# Reading a nanobody interface, change by change

The starting design is a nanobody that rests its CDR2 loop against a largely hydrophobic, helical patch on holo-[acyl-carrier-protein] synthase from Clostridium. CDR1 touches the edge of the patch, and CDR3 stretches across the neighboring surface. Every structure and outcome here is a model's prediction, and none has been measured in a lab.

Target: MIEGIGLKVFEITEFNKIININKEKFINDIFTSEERKYCEKRNNGSLAVRFAAKIAWMKATGEPDIFNFLDIEIVNDELGKPNIILYGEALLFFNKMKLHESILSLSHSKNIATAFVLLQK

Starting nanobody: QVQLQESGGGLVQAGGSLRLSCAASGNIENFNTVGWYRQAPGKERELVASIRKYFEPRYADSVKGRFTISRDNAKNTVYLQMNSLKPEDTAVYYCAARLPTPRRGPVVSPDENYYWGQGTQVTVSS

Predicted complex (target, then binder):
């Protein structure tokens, strides 16, 4: 049963403007050390799509105001498939709402990063 | 430690306008979300408007198009511009802010990261 859906689309130029305001603070506030490590040898598209994924997850809950970006972590499995790991208040919400799965789809091109999240009971 | 102080409430005629201010005693950019809530007599406290960095502002359906939330980081202040006021808008209005929860293994209680102002009364007469 679908409980919620969230979609976030970023223009990469828009993401680059956001990150360039204060790069170190933005990176530390939004991305876990593991996410930064994964994206270290990749372009900004990998960061942008993870940022979009966290926003999409928050939108899917209907409660975007309460979650910390660092409590929503995007990790890739051995085959490169991205998955969501939850911590803190995000994990509490997920369990309180008796959600079963966060389904994630990510895509990016040179110009656009897209994230879609589906929350399933 | 962090204090929020509301101002700008009062008595106003229906159709009028008020601007509420919420001054913070710290750097307002350190908060995840800042918002306005209201509580009318005999009712539950409800979200009126909230602003979160990287998201569009959110509004209760009852105030959309009439109220505007904004943030001035230089003044550490969040504003609520209330236009076309109705008697139904009569309530105590509270400013609330949420600090980022530090990441850790055990979950931190959500109530420990919320800060509330003392409230300011808005009364709209017909």
């Amino acid at each position: 049963m679908i409980e919620g859906i969230g979609l976030k689309v970023f223009e990469i130029t828009e993401f680059n403007k956001i990150i360039n305001i204060n790069k170190e603070k933005f990176i530390n506030d939004i991305f876990t050390s593991e996410e930064r490590k994964y994206c270290e040898k990749r372009n900004n598209g990998s960061l942008a799509v993870r940022f979009a994924a966290k926003i999409a997850w928050m939108k899917a809950t209907g409660e975007p105001d309460i979650f910390n970006f660092l409590d929503i972590e995007i990790v890739n499995d051995e085959l490169g498939k991205p998955n969501i790991i939850l911590y803190g208040e995000a994990l509490l919400f997920f369990n309180k709402m008796k959600l079963h799965e966060s389904i994630l789809s990510l895509s990016h091109s040179k110009n656009i990063a897209t994230a879609f999240v589906l929350l399933q009971k | 430690q962090v204090q929020l102080q509301e101002s700008g409430g009062g008595l106003v005629q229906a159709g009028g306008s008020l601007r509420l201010s919420c001054a913070a005693s710290g750097n307002i950019e350190n908060f995840n979300t800042v918002g306005w809530y209201r509580q009318a007599p005999g009712k539950e406290r409800e979200l009126v408007a909230s602003i979160r960095k990287y998201f569009e502002p959110r509004y209760a359906d009852s105030v959309k198009g009439r109220f505007t939330i904004s943030r001035d980081n230089a003044k550490n202040t969040v504003y609520l511009q209330m236009n076309s006021l109705k008697p139904e808008d009569t309530a105590v209005y509270y400013c609330a802010a949420r600090l980022p929860t530090p990441r850790r293994g055990p979950v931190v209680s959500p109530d420990e990261n919320y800060y509330w102002g003392q409230g300011t009364q808005v009364t709209v007469s017909s």

Numbering runs sequentially along each chain, with no antibody scheme. All changes are in the binder, and each mutant is built from and compared with the incumbent, the best design so far.

## 1. What does p.Tyr54Asn do in CDR2?

Result: The modelled interface deteriorates sharply. Binder Tyr54 lies against target Ile18, Phe26, Phe51 and Phe69, and with asparagine there the model cannot place the nanobody reliably. A short, polar amide probably cannot replace a ring among these hydrophobic side chains.

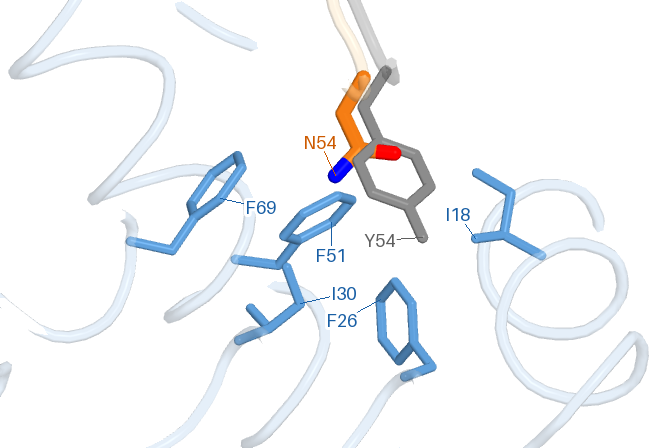
p.Tyr54Asn overlaid on the earlier pose, with the old side chain gray, the new one orange and target Ile18, Phe26, Ile30, Phe51 and Phe69 blue. The close-ups each come from a single predicted structure, whose polar contacts are dashed; the text follows the consensus of the predictions, so the two can differ.

## 2. How does p.Tyr54Gln fare at the same spot?

Result: It is a far poorer predicted binder, again with an uncertain pose. Glutamine reaches further than asparagine but still offers the target's phenylalanines no broad, nonpolar face, so length alone seems insufficient.

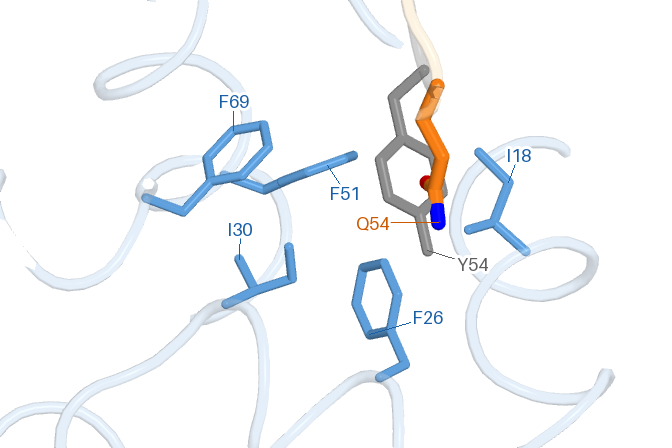
p.Tyr54Gln overlaid on the earlier pose, near target Phe26, Phe51 and Phe69.

## 3. What happens with p.Arg52Ser, p.Phe55Leu and p.Arg103Lys?

Result: The mutant underperforms badly in silico, and no dependable pose emerges. In the incumbent's CDR2, Arg52 hydrogen-bonds to the backbone of target Pro64 and Phe67, while Phe55 nestles against target Ile55, Met58, Pro64 and Phe69. In CDR3, Arg103 pairs with target Glu73. Serine is probably too short for arginine's bonds, but the blame cannot be apportioned.

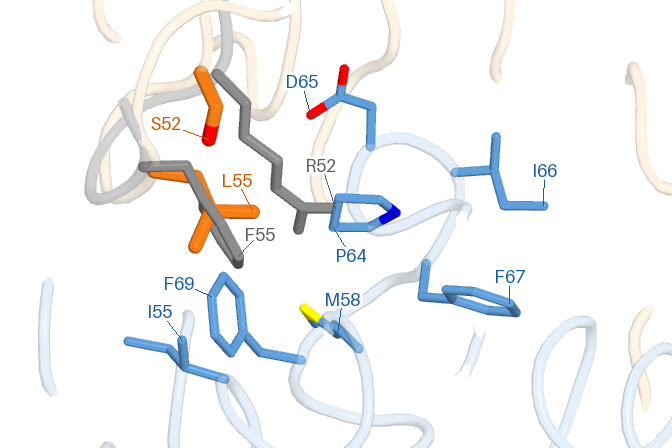
p.Arg52Ser and p.Phe55Leu beside target Met58, Pro64, Phe67 and Phe69.

## 4. What about p.Thr33Arg, p.Arg52Val and p.Phe55Met?

Result: This mutant is predicted to bind much worse, with no trustworthy placement. Thr33, in CDR1, hydrogen-bonds to the backbone of target Asp65, where arginine may be too bulky. Valine at binder position 52 has no side-chain donor for the target backbone. Neither explanation is tested separately.

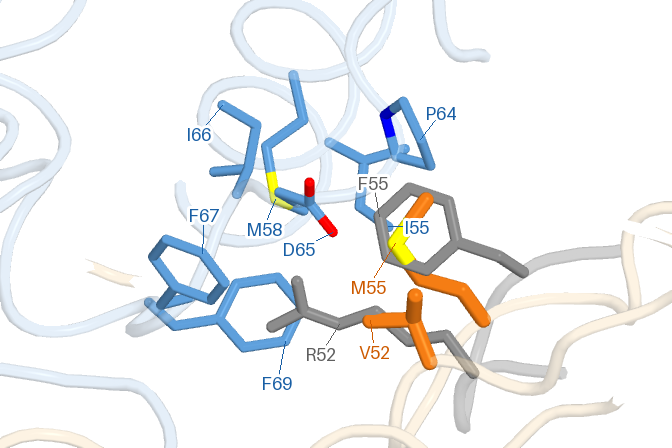
p.Arg52Val and p.Phe55Met near target Met58, Pro64, Asp65 and Phe67.

## 5. What is the effect of p.Val108Lys in CDR3?

Result: The change is predicted to be tolerated, and the incumbent stays. Valine and lysine both merely graze target Glu89, so the added positive charge finds no salt bridge.

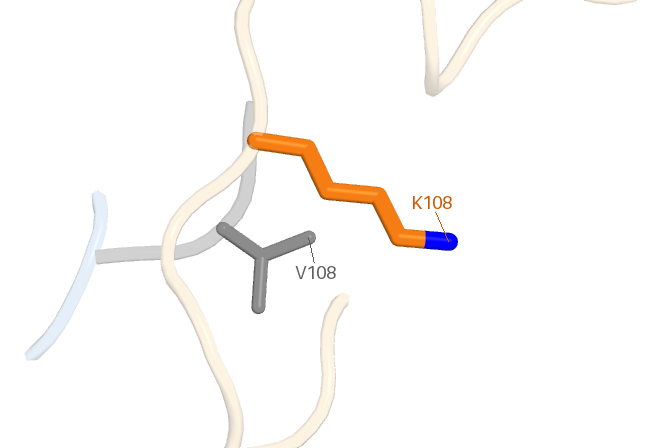
p.Val108Lys, with the old binder overlaid on the new pose and no target residue near enough to draw.

## 6. How do p.Phe55Tyr, p.Arg98Thr and p.Thr101Ser combine?

Result: Together they are predicted to be severely damaging, leaving the pose unresolved. In the incumbent's CDR3, Arg98 bonds to target Ile66 and Glu89, and Thr101 makes a backbone hydrogen bond to target Asn68. Shortening Arg98 could matter, as could putting a hydroxyl into Phe55's hydrophobic surroundings.

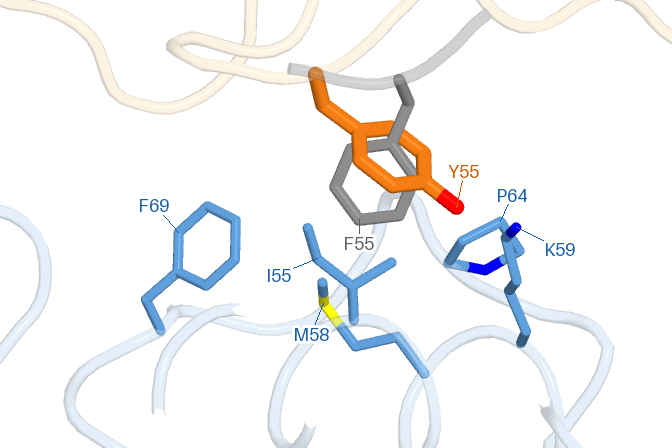
p.Phe55Tyr among target Ile55, Met58, Pro64 and Phe69.

## 7. What does p.Arg103Ala do in CDR3?

Result: The modelled interface improves, making this the new incumbent. Alanine keeps the contact with target Leu70 but gives up the salt bridge to target Glu73 and the hydrogen bond to target Tyr87. Binder Arg98 also loses its bridge to target Glu89. Meanwhile, binder Arg104 gains a backbone hydrogen bond to target Asp71, suggesting that a small neighbor lets the loop settle differently.

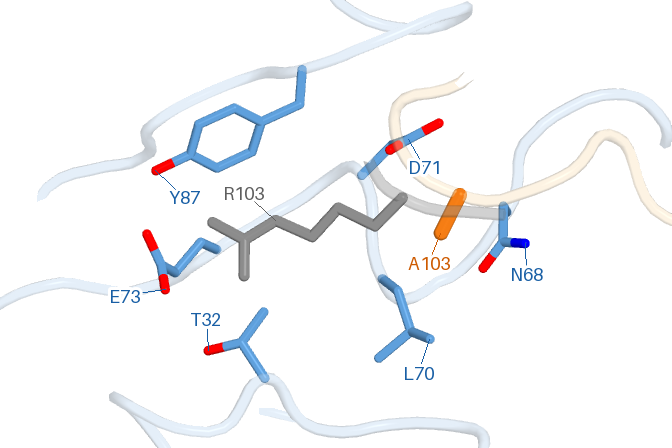
p.Arg103Ala near target Leu70, Asp71, Glu73 and Tyr87.

## 8. What comes of p.Arg58Lys, p.Thr101Ser and p.Ala103Leu?

Result: The mutant is a poorer predicted binder. In CDR2, Lys58 fails to keep arginine's salt bridge with target Asp65. In CDR3, Ser101 only brushes target Asn68, and Leu103 still meets target Leu70. Binder Arg104 loses its bond to target Asp71. These losses may outweigh binder Arg98's renewed bonds to target Ile66 and Glu89.

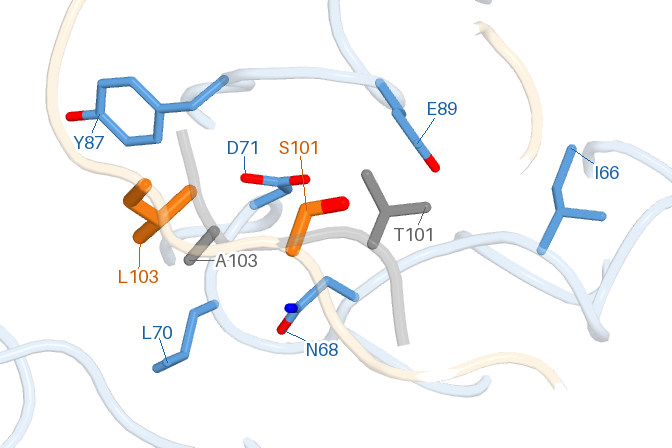
p.Thr101Ser and p.Ala103Leu near target Asn68, Leu70 and Glu89.

## 9. How does p.Phe55Pro play out in CDR2?

Result: The modelled interface deteriorates so far that the pose becomes unreliable. Proline probably cannot span the target surface that phenylalanine covers, from Ile55 to Phe69, and its constrained backbone may distort the loop.

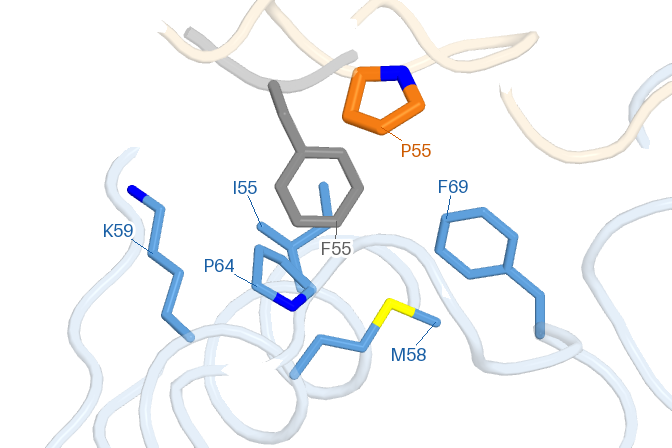
p.Phe55Pro beside target Ile55, Met58, Pro64 and Phe69.

## 10. What does p.Pro106Ile do in CDR3?

Result: It outperforms in silico and becomes the incumbent. Proline makes no consistent target contact here, whereas isoleucine lightly touches target Glu89 and Leu92. Extra hydrophobic reach or a freer backbone may help, though such faint contacts explain little.

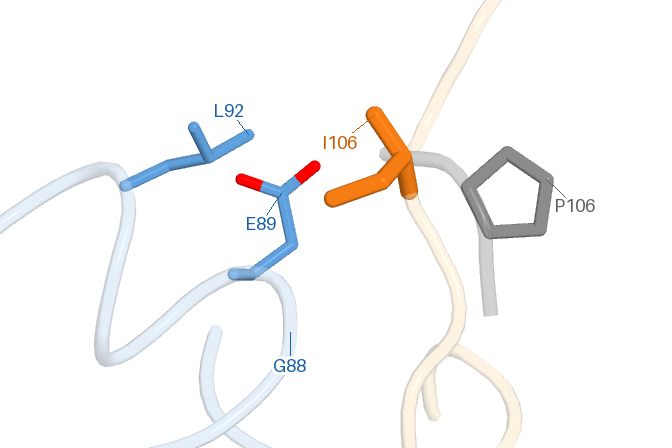
p.Pro106Ile near target Gly88, Glu89 and Leu92.

## 11. What does p.Phe55Met do by itself?

Result: Predicted binding is about the same, so the incumbent stands. Methionine retains target Ile55, Pro64 and Phe69 as partners but loses Met58 and Lys59. Binder Tyr54 trades contact with target Ile18 for a hydrogen bond to target Asp29. A flexible hydrophobic chain apparently suffices at position 55, which points to the other changes in mutant 4.

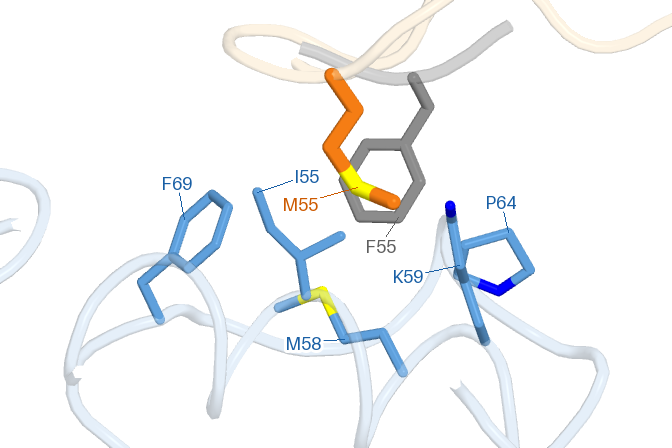
p.Phe55Met among target Ile55, Met58, Pro64 and Phe69.

## 12. What follows from p.Arg52Lys, p.Phe55Met and p.Pro100Met?

Result: The trio is predicted to be advantageous and is carried forward. Lys52 keeps the hydrogen bond to target Phe67's backbone, drops the one to Pro64, and lies along target Met58, Pro64, Asp65 and Phe69. Met55 meets target Met58 and Phe69, while Met100, in CDR3, skims target Asp29 and Asn68. Since p.Phe55Met is neutral alone, the gain presumably involves at least one of the other changes.

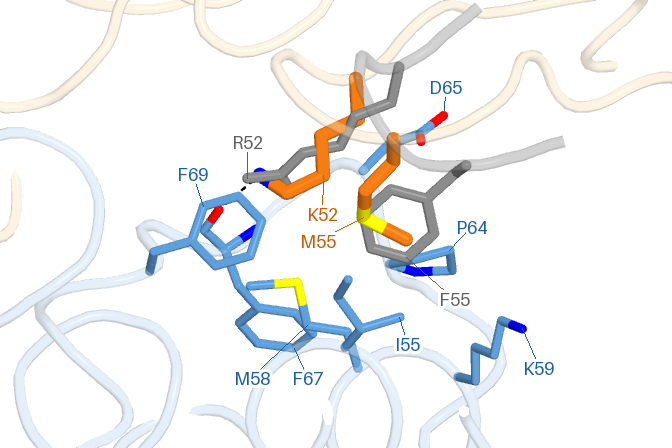
p.Arg52Lys and p.Phe55Met near target Met58, Pro64, Phe67 and Phe69.

## 13. What is the effect of p.Arg104Gly in CDR3?

Result: The mutant performs comparably in silico and is not adopted. Arg104's salt bridge to target Glu73 disappears, along with its packing against target Leu70 and Tyr87. Backbone hydrogen bonds may compensate, from binder Gly104 to target Asp71 and from binder Gly105 to target Glu89.

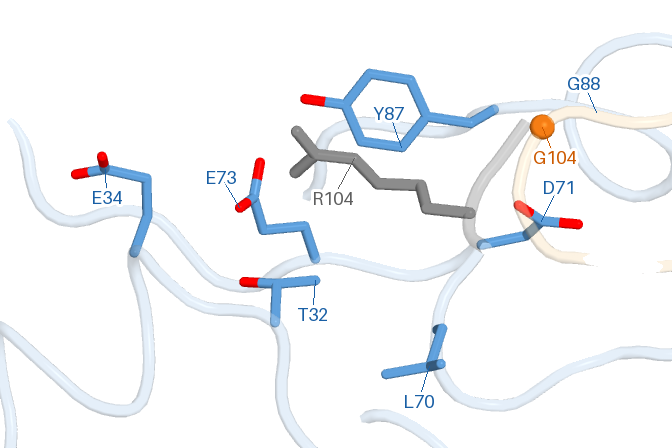
p.Arg104Gly beside target Leu70, Asp71, Glu73 and Tyr87.

## 14. What happens with p.Tyr54Asp, p.Thr101Tyr and p.Arg104Ile?

Result: Predicted binding is far worse, and the model finds no convincing pose. Aspartate would put a negative charge among the target's phenylalanines and close to its Asp29, making it a likely culprit given mutants 1 and 2. Replacing Thr101, which bonds to target Asn68, or Arg104, which pairs with target Glu73, may contribute too.

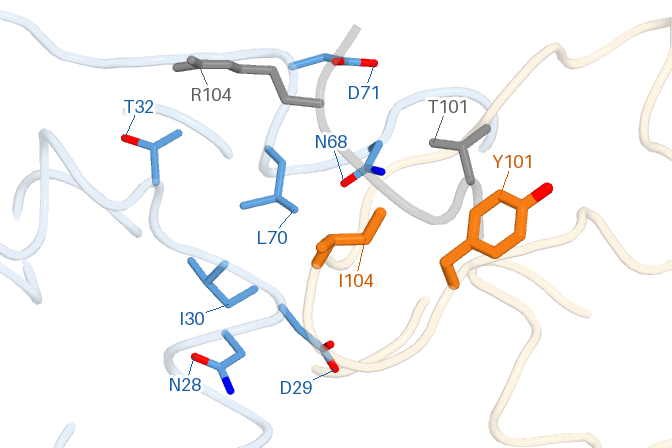
p.Thr101Tyr and p.Arg104Ile overlaid on the earlier pose, near target Asn68, Leu70 and Asp71.

## 15. How do p.Thr33Ser, p.Lys53Ile and p.Gly105Val fare?

Result: This better predicted binder takes over as incumbent. Ser33 preserves threonine's contacts with target Asp65. In CDR2, Ile53 gives up a salt bridge to target Asp29 but removes a positive charge close to target Lys25. In CDR3, Val105 grazes target Gly88 and Glu89, losing glycine's backbone bond to target Asp71. Relief of repulsion is a plausible benefit, though no change is isolated.

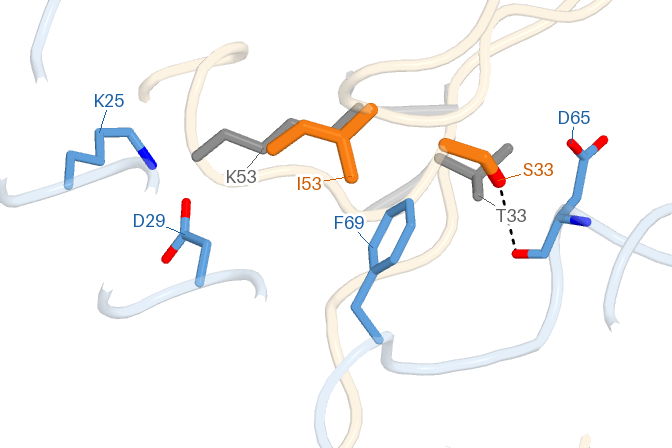
p.Thr33Ser and p.Lys53Ile near target Lys25, Asp29, Asp65 and Phe69.

## 16. What do p.Val34Met, p.Arg104Gly and p.Asn113Tyr do?

Result: The modelled interface is no better and no worse, and the incumbent remains. Binder positions 34 (CDR1) and 113 (CDR3) have no lasting target contact before or after. Gly104 loses arginine's contact with target Tyr87 but keeps the backbone bond to target Asp71, again suggesting that this side chain is dispensable.

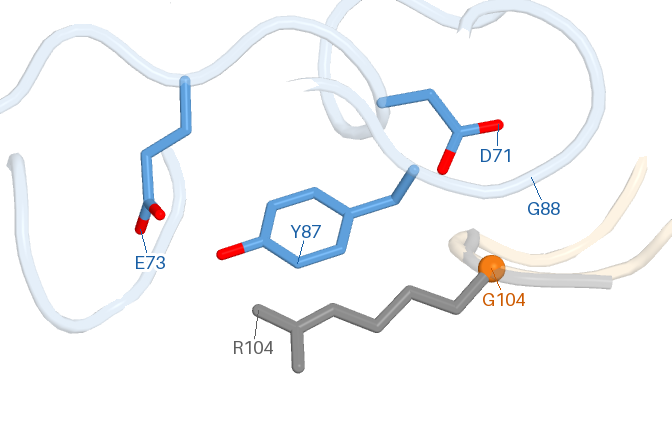
p.Arg104Gly near target Asp71, Glu73, Tyr87 and Gly88.

## What this target wants

The best design is mutant 15, which accumulates the changes from mutants 7, 10 and 12 alongside its own. It is predicted to bind far better than the start, with a confidently modelled interface.

Final nanobody: QVQLQESGGGLVQAGGSLRLSCAASGNIENFNSVGWYRQAPGKERELVASIKIYMEPRYADSVKGRFTISRDNAKNTVYLQMNSLKPEDTAVYYCAARLMTPARVIVVSPDENYYWGQGTQVTVSS

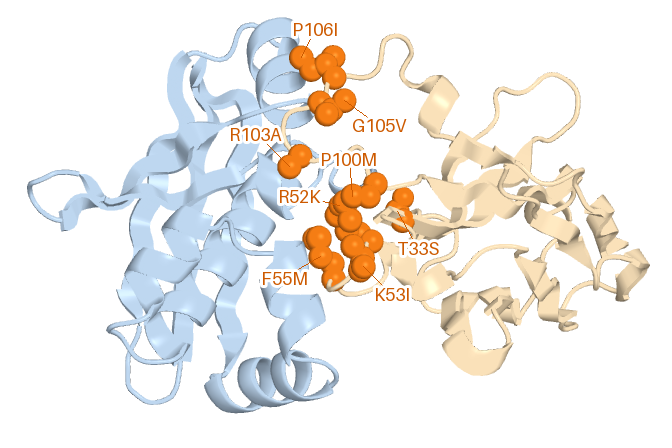
The final complex, with the target pale blue, the binder pale orange and side chains that differ from the start shown as orange spheres.

The predictions favor a hydrophobic anchor in CDR2. Keep Tyr54 against target Phe26, Ile30, Phe51 and Phe69, with phenylalanine or methionine beside it at binder position 55. Avoid small polar residues at 54 and proline at 55.

Around target Asp65, they favor the binder's hydrogen-bonding Ser33 (or Thr33) and Ser50, plus Arg58 for a salt bridge. A long, basic residue at 52 reaches the backbone of target Phe67, and an uncharged one at 53 avoids crowding charges near target Lys25. These preferences rest on modelled contacts and combined changes, so they are less certain.

In CDR3, the predictions favor alanine over arginine at 103, next to target Leu70, and isoleucine over proline at 106, next to target Leu92. Preserve Arg98's contact with target Ile66 and the loop's backbone bonds to target Asn68, Asp71 and Glu89. Salt bridges to target Glu73 and Glu89 appear expendable, so avoid sacrificing the loop's fit to keep them.